User: The target is a protein-tyrosine-phosphatase from Pseudomonadota: MRAYRPDGPAILFLCLGNICRSPLAEAAARVAFANAGISATLDSAGTGDWHVGRPPDRRAQAEARRRGTDISDLRGRQLAAEDFYRFDLILAADANNLREARALAPSDATARLRLMLDLVPGRRGESVTDPYYGADDGFAETWADVSAVAAALVAERSSG

The starting design is a 77-residue minibinder: SEERERLRRLREEVLDLLRRGASDEEVMEALRRFMELFKRSSDEDDAMDNTLEVNKEMRRRFGDKEAARLQSRFYPP

Backbone model:
């Protein structure tokens, strides 16, 4: 059993609307950290405000349910300045999300900002594709991507 | 409801234009009207059901990336 702090890392998953990619990323991380016996503070947010207060997309909810987790209680929220201090790591789904986060970040922000897939071996610089207007299997592809990110986060925790 | 019926009528207009190969201008104007009503819909599940076939036909016509870009102008995901 590896030693780790009770509080664990604080990680925010970020996409555009906080209804597809980042709720699934949060869910995948919760599953992975729980399976590893590692405590973490996990949350998600969007760079836009169009879906504030809304639950995840019903297709994202269905995908999560197929994977054994329920995200129906999550509600969209917009990335805020305090997030740059509350979290150790803010993981953006795509390059646009990352640019928006960097533009919003206060000059004394303490959170590190990275692309989600930068953590996954062989996937550096890649984006988690937004499934919203895509084909139905796009949500399974999103889940595969965010599961790989979650596994990478667990692996990093174990190596430090 | 009347909102639900209006949304379905606008959806059918967009689908008809896409399927019969109407001009980009005609398609985009119909899409704008549909997406504006979809954006304001109070029944999120019903609104979502109405978009699925439009999304498919848009991808068929314009390709995945461009279809997403065009629709995102009116309703960012």
């Amino acid at each position: 059993m590896r030693a780790y702090r009770p509080d664990g890392p604080a990680i925010l998953f970020l996409c555009l609307g906080n209804i597809c990619r980042s709720p699934l990323a949060e869910a995948a991380a919760r599953v992975a950290f729980a399976n590893a016996g590692i405590s973490a503070t996990l949350d998600s947010a969007g760079t836009g405000d169009w879906h504030v207060g809304r639950p995840p997309d019903r297709r994202a909810q269905a995908e999560a349910r197929r994977r054994g987790t329920d995200i129906s209680d999550l509600r969209g929220r917009q990335l805020a300045a305090e997030d740059f201090y509350r979290f150790d790591l803010i993981l953006a789904a795509d390059a646009n999300n990352l640019r928006e986060a960097r533009a919003l970040a206060p000059s004394d922000a303490t959170a590190r900002l990275r692309l989600m897939l930068d953590l996954v071996p062989g996937r550096r610089g890649e984006s988690v594709t937004d499934p919203y207007y895509g084909a139905d299997d796009g949500f399974a592809e999103t889940w595969a991507d965010v599961s790989a990110v979650a596994a990478a986060l667990v692996a990093e925790r174990s190596s430090g | 409801s009347e909102e639900r019926e209006r949304l379905r009528r606008l959806r059918e207009e967009v689908l008809d234009l896409l399927r019969r190969g109407a001009s980009d201008e005609e398609v985009m104007e119909a899409l704008r009207r549909f997406m504006e009503l979809f954006k304001r819909s109070s029944d999120e599940d019903d609104a979502m059901d109405n978009t699925l076939e439009v999304n498919k036909e848009m991808r068929r016509r314009f390709g995945d990336k461009e279809a997403a870009r065009l629709q995102s102008r009116f309703y960012p995901p």

What is the site like?

Model: It is mostly loops, which carry the target's Leu16, Trp50, His51, Arg54, Asp57, Asp94, Asp130 and the stretch Tyr132, Tyr133, Gly134, Ala135, Asp136. Target helices add Arg21, Arg58, Arg59 and Asn96. All structures and outcomes here are computational predictions, with no experimental measurement behind them. The starting sequence, which has no reliable placement on the target, is the first working design against which candidates are compared.

User: What comes of the binder replacements E44T, in a loop, and Q71L, in helix 4?

Model: Predicted binding is essentially unchanged. The binder still lacks a settled position, and neither replacement is kept.

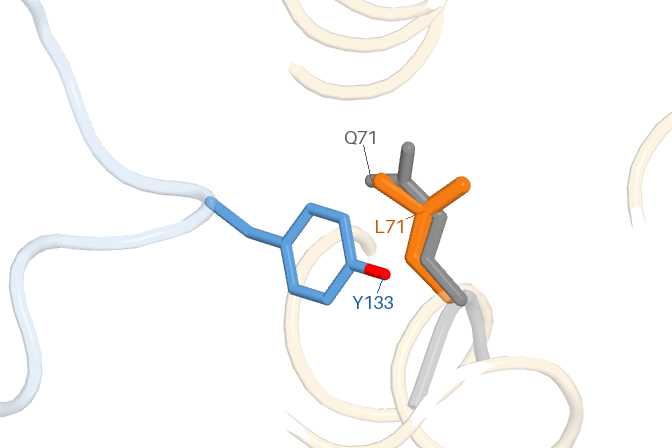
Q71L beside target Tyr133, with the old side chain gray, the new one orange and target residues blue. Only one of the repeated predictions is pictured each time, with dashes for its possible hydrogen bonds; the text follows the consensus of the predictions, so the two can differ.

User: And A68V in helix 4, with P76S and P77S in the tail?

Model: This is a poorer predicted binder. Removing the prolines may loosen the tail, but there are no dependable contacts to check that against.

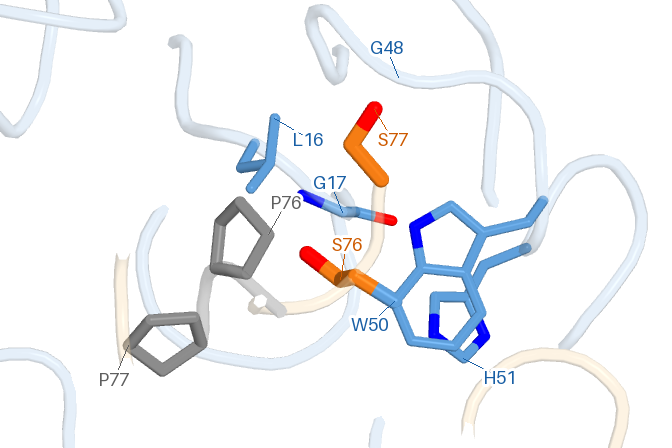
P76S and P77S in overlay, with target Leu16, Trp50 and His51.

User: What about L52M in helix 3, plus P76I?

Model: The pair is expected to hurt. Both positions stay nonpolar, and with the placement still uncertain, the cause is unclear.

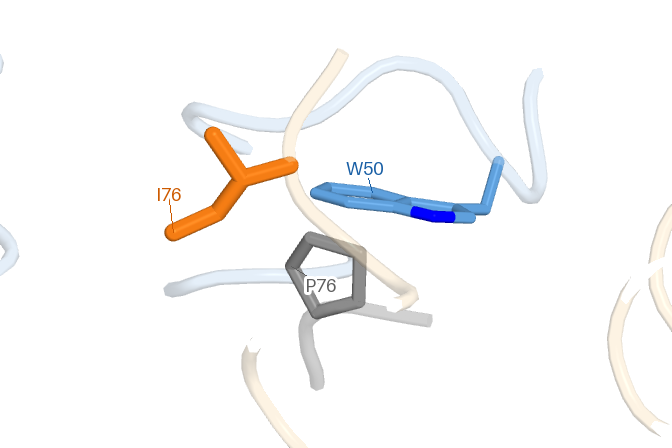
P76I in overlay, beside target Trp50.

User: Suppose M48A, in helix 3, accompanies P76R?

Model: That also gives a poorer predicted binder. It trims one side chain and adds a positive charge without establishing a trustworthy binding mode.

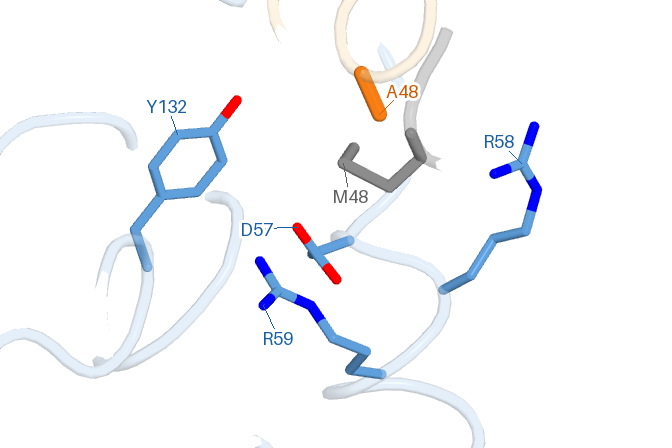
M48A with target Asp57, Arg58, Arg59 and Tyr132.

User: How do N55F and R59H in helix 3 fare with Q71W?

Model: They are expected to hurt. The added rings bring no definite docking, and the starting sequence remains the working design.

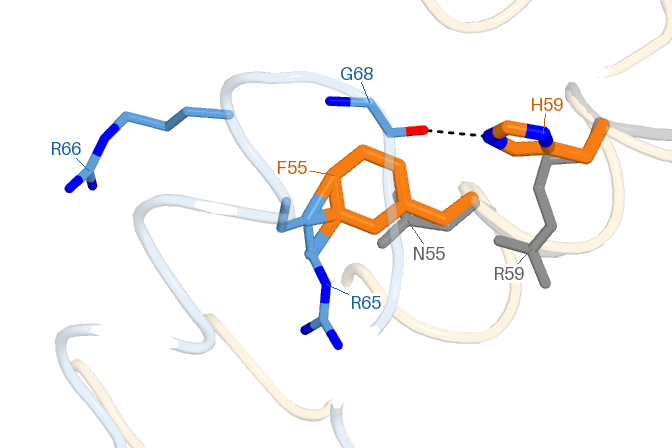
N55F and R59H in overlay, with target Arg65, Arg66 and Gly68.

User: What do M48Q and N50H, both in helix 3, do with Q71M?

Model: The modelled interface improves greatly. The binder now takes a defined position: Gln48 hydrogen-bonds to target Asp57 and Arg58, and Met71 rests against target Tyr133, while His50 has no lasting partner. Unlike methionine, glutamine both donates and accepts hydrogen bonds, which plausibly suits neighbouring opposite charges. The individual effects cannot be separated, and all three replacements enter the working design.

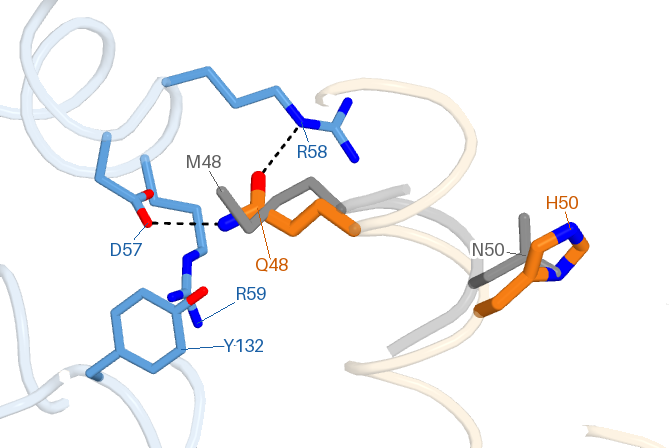
M48Q and N50H with target Asp57, Arg58, Arg59 and Tyr132.

User: What happens with L52Q and N55L in helix 3, together with P76R?

Model: This candidate is a poorer predicted binder. Gln52 only grazes target Arg59, where leucine packed, and Leu55 cannot make asparagine's hydrogen bond to the target's Tyr133 backbone. Position 76 leaves target Trp50 for Leu16 and forms salt bridges with Asp94 and Asp130, though close to the positive Arg21. The losses along helix 3 may outweigh those gains.

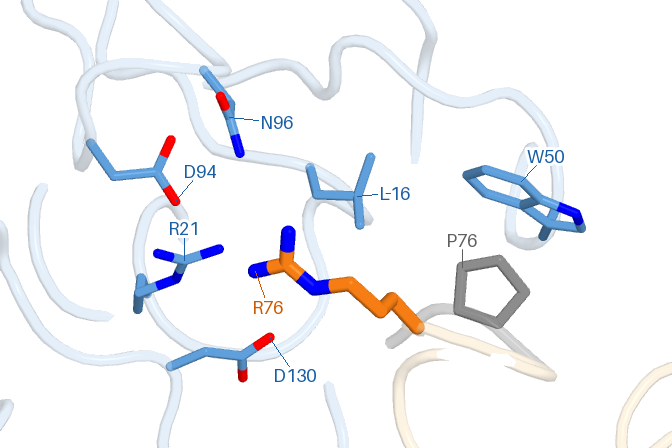
P76R among target Leu16, Arg21, Trp50, Asp94 and Asp130.

User: How about Q48F, L52E and M71L?

Model: The modelled interface deteriorates sharply. Phe48 lies against target Arg59 but gives up the hydrogen bonds to Asp57 and Arg58, while Glu52 loses leucine's packing. Leu71 still meets target Tyr133, yet binder Asn55 loses its backbone bond there. The new packing seems a poor exchange for these polar contacts.

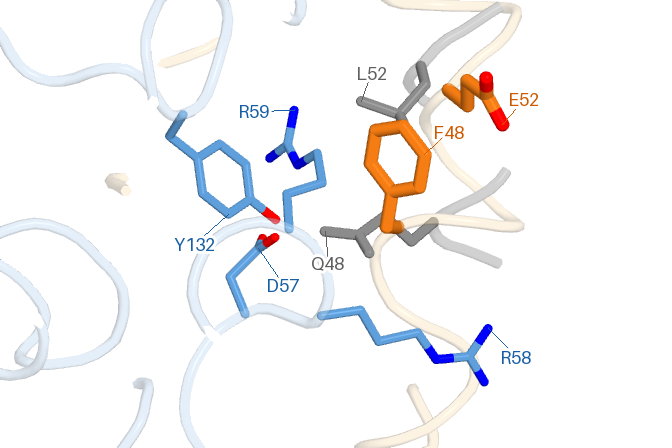
Q48F and L52E with target Asp57, Arg58, Arg59 and Tyr132.

User: And D45Q, in the loop before helix 3, with A68M?

Model: They are expected to hurt badly. The contacts do not explain it: Gln45 packs more against target Arg58 than aspartate does, and Met68, like alanine, only brushes the target near Tyr133. Losing a negative charge beside an arginine is one possible cost.

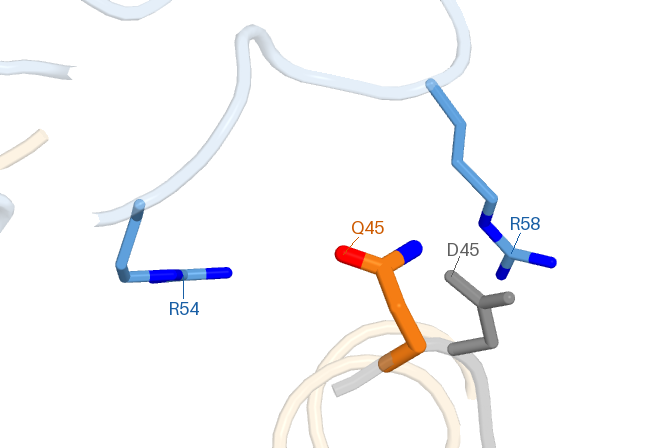
D45Q beside target Arg54 and Arg58.

User: What follows from Q48M with Y75F in the tail?

Model: The result is a much poorer predicted binder. Met48 leans on target Tyr132 instead of bonding to Asp57 and Arg58. Phe75 keeps its backbone bond to target Tyr133 but loses tyrosine's hydrogen bond to Arg54 and its packing against His51. Both replacements remove polar groups, so either could be responsible.

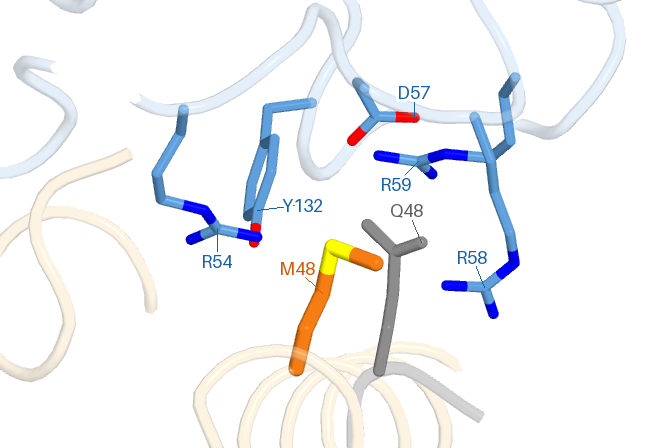
Q48M with target Arg54, Asp57, Arg58 and Tyr132.

User: What about D43H, in the loop before helix 3, and T51V within that helix?

Model: Together they are expected to help, and both join the working design. Asp43 has no consistent partner, whereas His43 packs and hydrogen-bonds with target Arg54, as a polar ring can. Val51 skims target Tyr133 just as threonine does. Histidine looks the likelier contributor, though it is not tested alone.

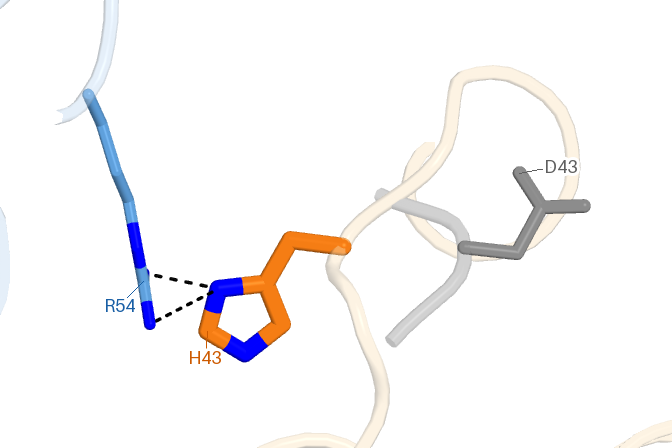
D43H in overlay, beside target Arg54.

User: How does the tail respond to P76F and P77M?

Model: The modelled interface deteriorates severely. Pro77 nestles among target Leu16, Asp130, Tyr132 and Tyr133, but Met77 holds none of them. Phe76 trades proline's packing and backbone bond with target Trp50 for contact with Leu16. Binder His43 also lets go of target Arg54, suggesting that the disturbance spreads beyond the tail.

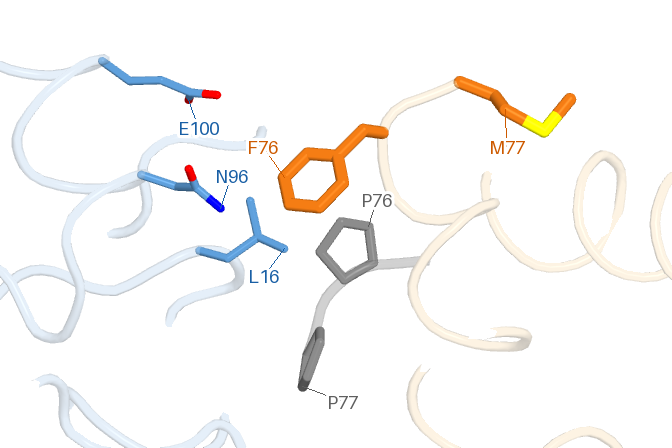
P76F and P77M in overlay, with target Leu16, Asn96 and Glu100.

User: And R59Y in helix 3 with M71I in helix 4?

Model: This is a far poorer predicted binder, and it can no longer be placed reliably. In the working design, binder Arg59 lies along target Gly134 and Ala135, and Met71 meets target Tyr133. A ring and a branched side chain may fit there less easily than these flexible ones.

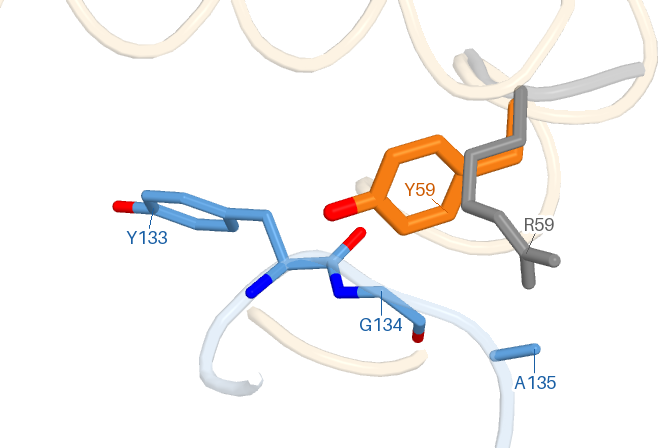
R59Y in overlay, with target Tyr133, Gly134 and Ala135.

User: What does V14L in helix 1 do alongside H43D?

Model: The combination is expected to hurt. Position 14 makes no regular target contact either way, while Asp43 loses histidine's hydrogen bond and most of its contact with target Arg54. This supports histidine despite aspartate's complementary charge, although Leu14 could have its own effect on the fold.

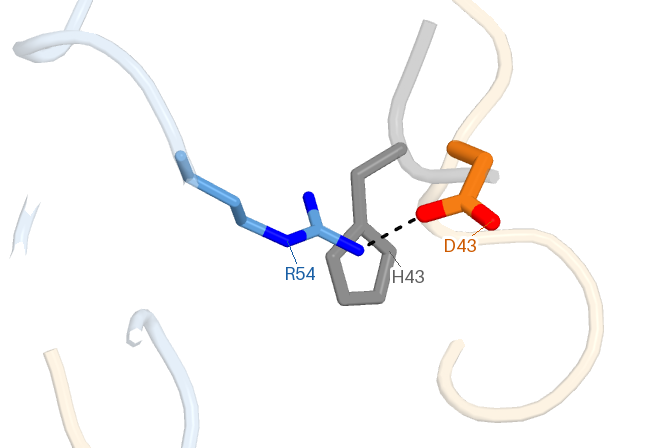
H43D beside target Arg54.

User: What about S42E, in the loop before helix 3, with P76R?

Model: This candidate is a better predicted binder and becomes the working design. Glu42 lightly touches target Trp50 and His51. Arg76 gives up proline's hold on target Trp50 to pack against Leu16 and form a salt bridge with Asp130, despite nearby Arg21. Binder His43 and Tyr75 pick up target Trp50, and binder Arg59 pairs with target Asp136. In exchange, His43 loses its hydrogen bond to target Arg54, and binder Asp45 its salt bridge to target Arg58. Since P76R also appears in poorer candidates, any benefit seems to depend on context.

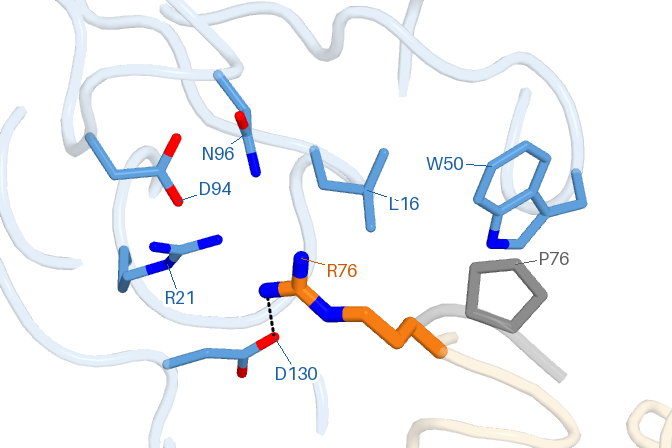
P76R among target Leu16, Arg21, Trp50, Asp94 and Asp130.

User: How do F38H in helix 2, V51I and A68G turn out?

Model: They are expected to hurt considerably. Ile51 gains packing against target Tyr133, but Gly68 loses most of alanine's, and His38 drops a faint contact with target Tyr132. Binder His43 and Arg76 also lose contacts. Glycine may weaken helix 4, or the larger isoleucine may shift the binder.

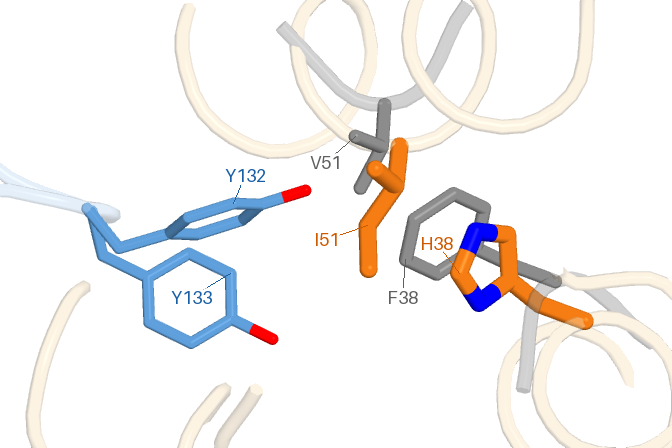
V51I and F38H with target Tyr132 and Tyr133.

User: And E42P with Q48M?

Model: The modelled interface deteriorates markedly. Gln48 hydrogen-bonds to target Asp57, Arg58 and Tyr132, which Met48 merely brushes. Pro42 loses glutamate's light contacts, and binder Arg76 loses its salt bridge to target Asp130. This again points to an amide at 48, though proline may share the blame.

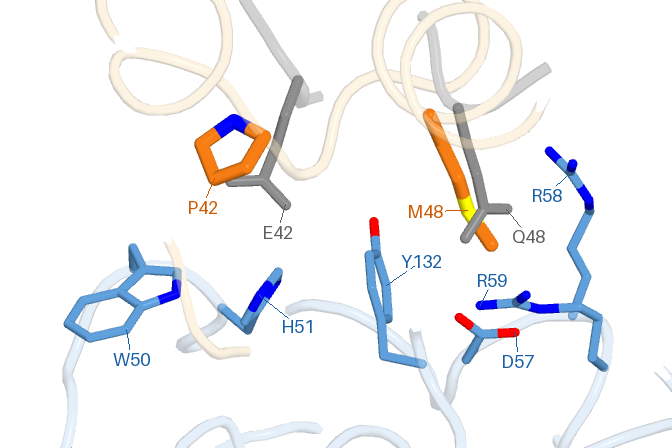
Q48M and E42P with target Trp50, His51, Asp57, Arg58 and Tyr132.

User: What is the effect of D64E and M71Y in helix 4, plus R76G?

Model: They make a much poorer predicted binder, with no dependable placement. Glycine cannot supply arginine's contacts with target Leu16 and Asp130, and tyrosine may be too bulky where Met71 meets target Tyr133. Binder Asp64 only skirts target Ala135, so it has less contact to lose.

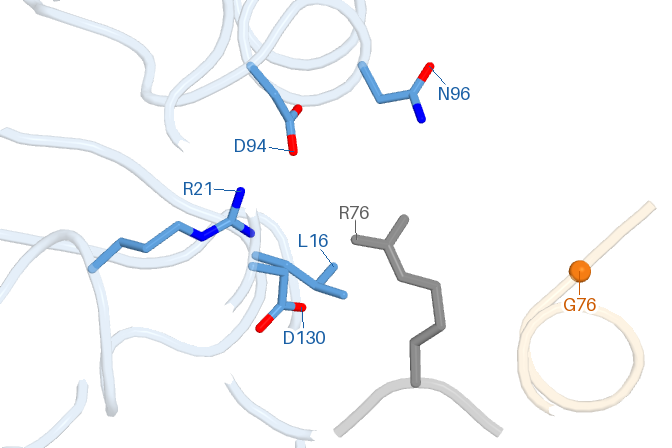
R76G in overlay, with target Leu16, Arg21, Asp94 and Asp130.

User: What about R59F with M71F?

Model: These are expected to hurt greatly, and the binder's position again becomes uncertain. Phe59 cannot reproduce arginine's salt bridge to target Asp136, and Phe71 puts a rigid ring where methionine adapts to target Tyr133. Either change could account for the decline.

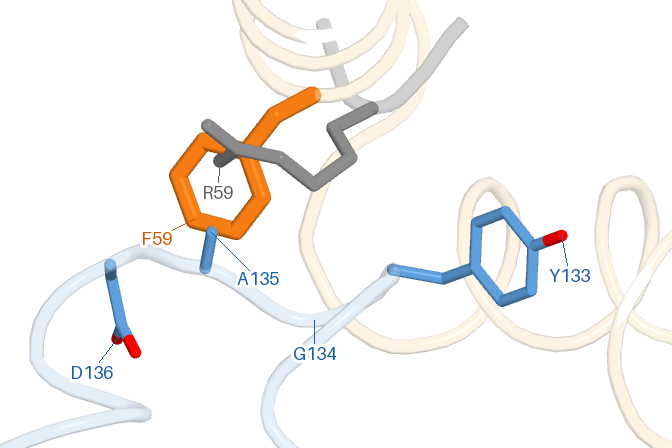
R59F with target Tyr133, Gly134, Ala135 and Asp136.

User: Which design comes out best overall?

Model: It is the one carrying S42E, D43H, M48Q, N50H, T51V, Q71M and P76R, a far better predicted binder than the start, with a confidently modelled interface: SEERERLRRLREEVLDLLRRGASDEEVMEALRRFMELFKRSEHEDDAQDHVLEVNKEMRRRFGDKEAARLMSRFYRP

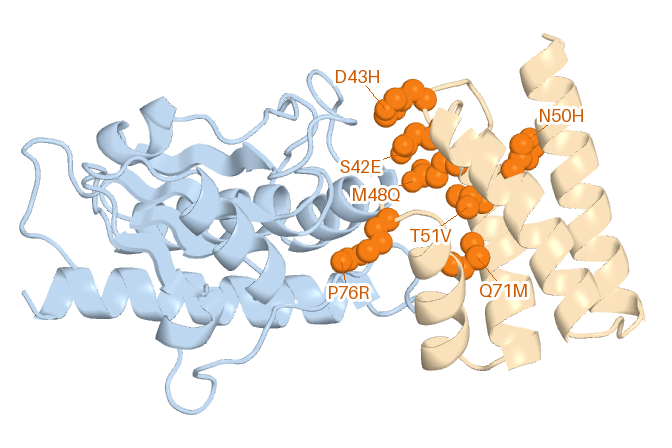
The whole final complex, with the target pale blue, the binder pale orange and side chains that differ from the start as orange spheres.

User: So what does this target want from a binder?

Model: The predictions favor compact packing around target Tyr133, flanked by specific polar contacts. Binder Asn55, Ala68, Met71 and Pro77 surround that tyrosine, with hydrogen bonds from the Asn55 amide and the Tyr75 backbone. An amide also suits binder position 48, which links target Asp57, Arg58 and Tyr132. Nearby, the binder's acidic Asp49 pairs with target Arg58, and its nonpolar Leu52 rests on target Arg59. Polar rings at 43 and 75 engage target Trp50, while arginines at 59 and 76 reach target Asp136 and Asp130, respectively.

The predictions disfavor candidates with nonpolar residues at 48 or 55, polar ones at 52, rings at 59, branched or aromatic side chains in place of Met71, or replacements for Ala68 and Pro77. Because every candidate combines replacements, these preferences for individual positions remain inferences.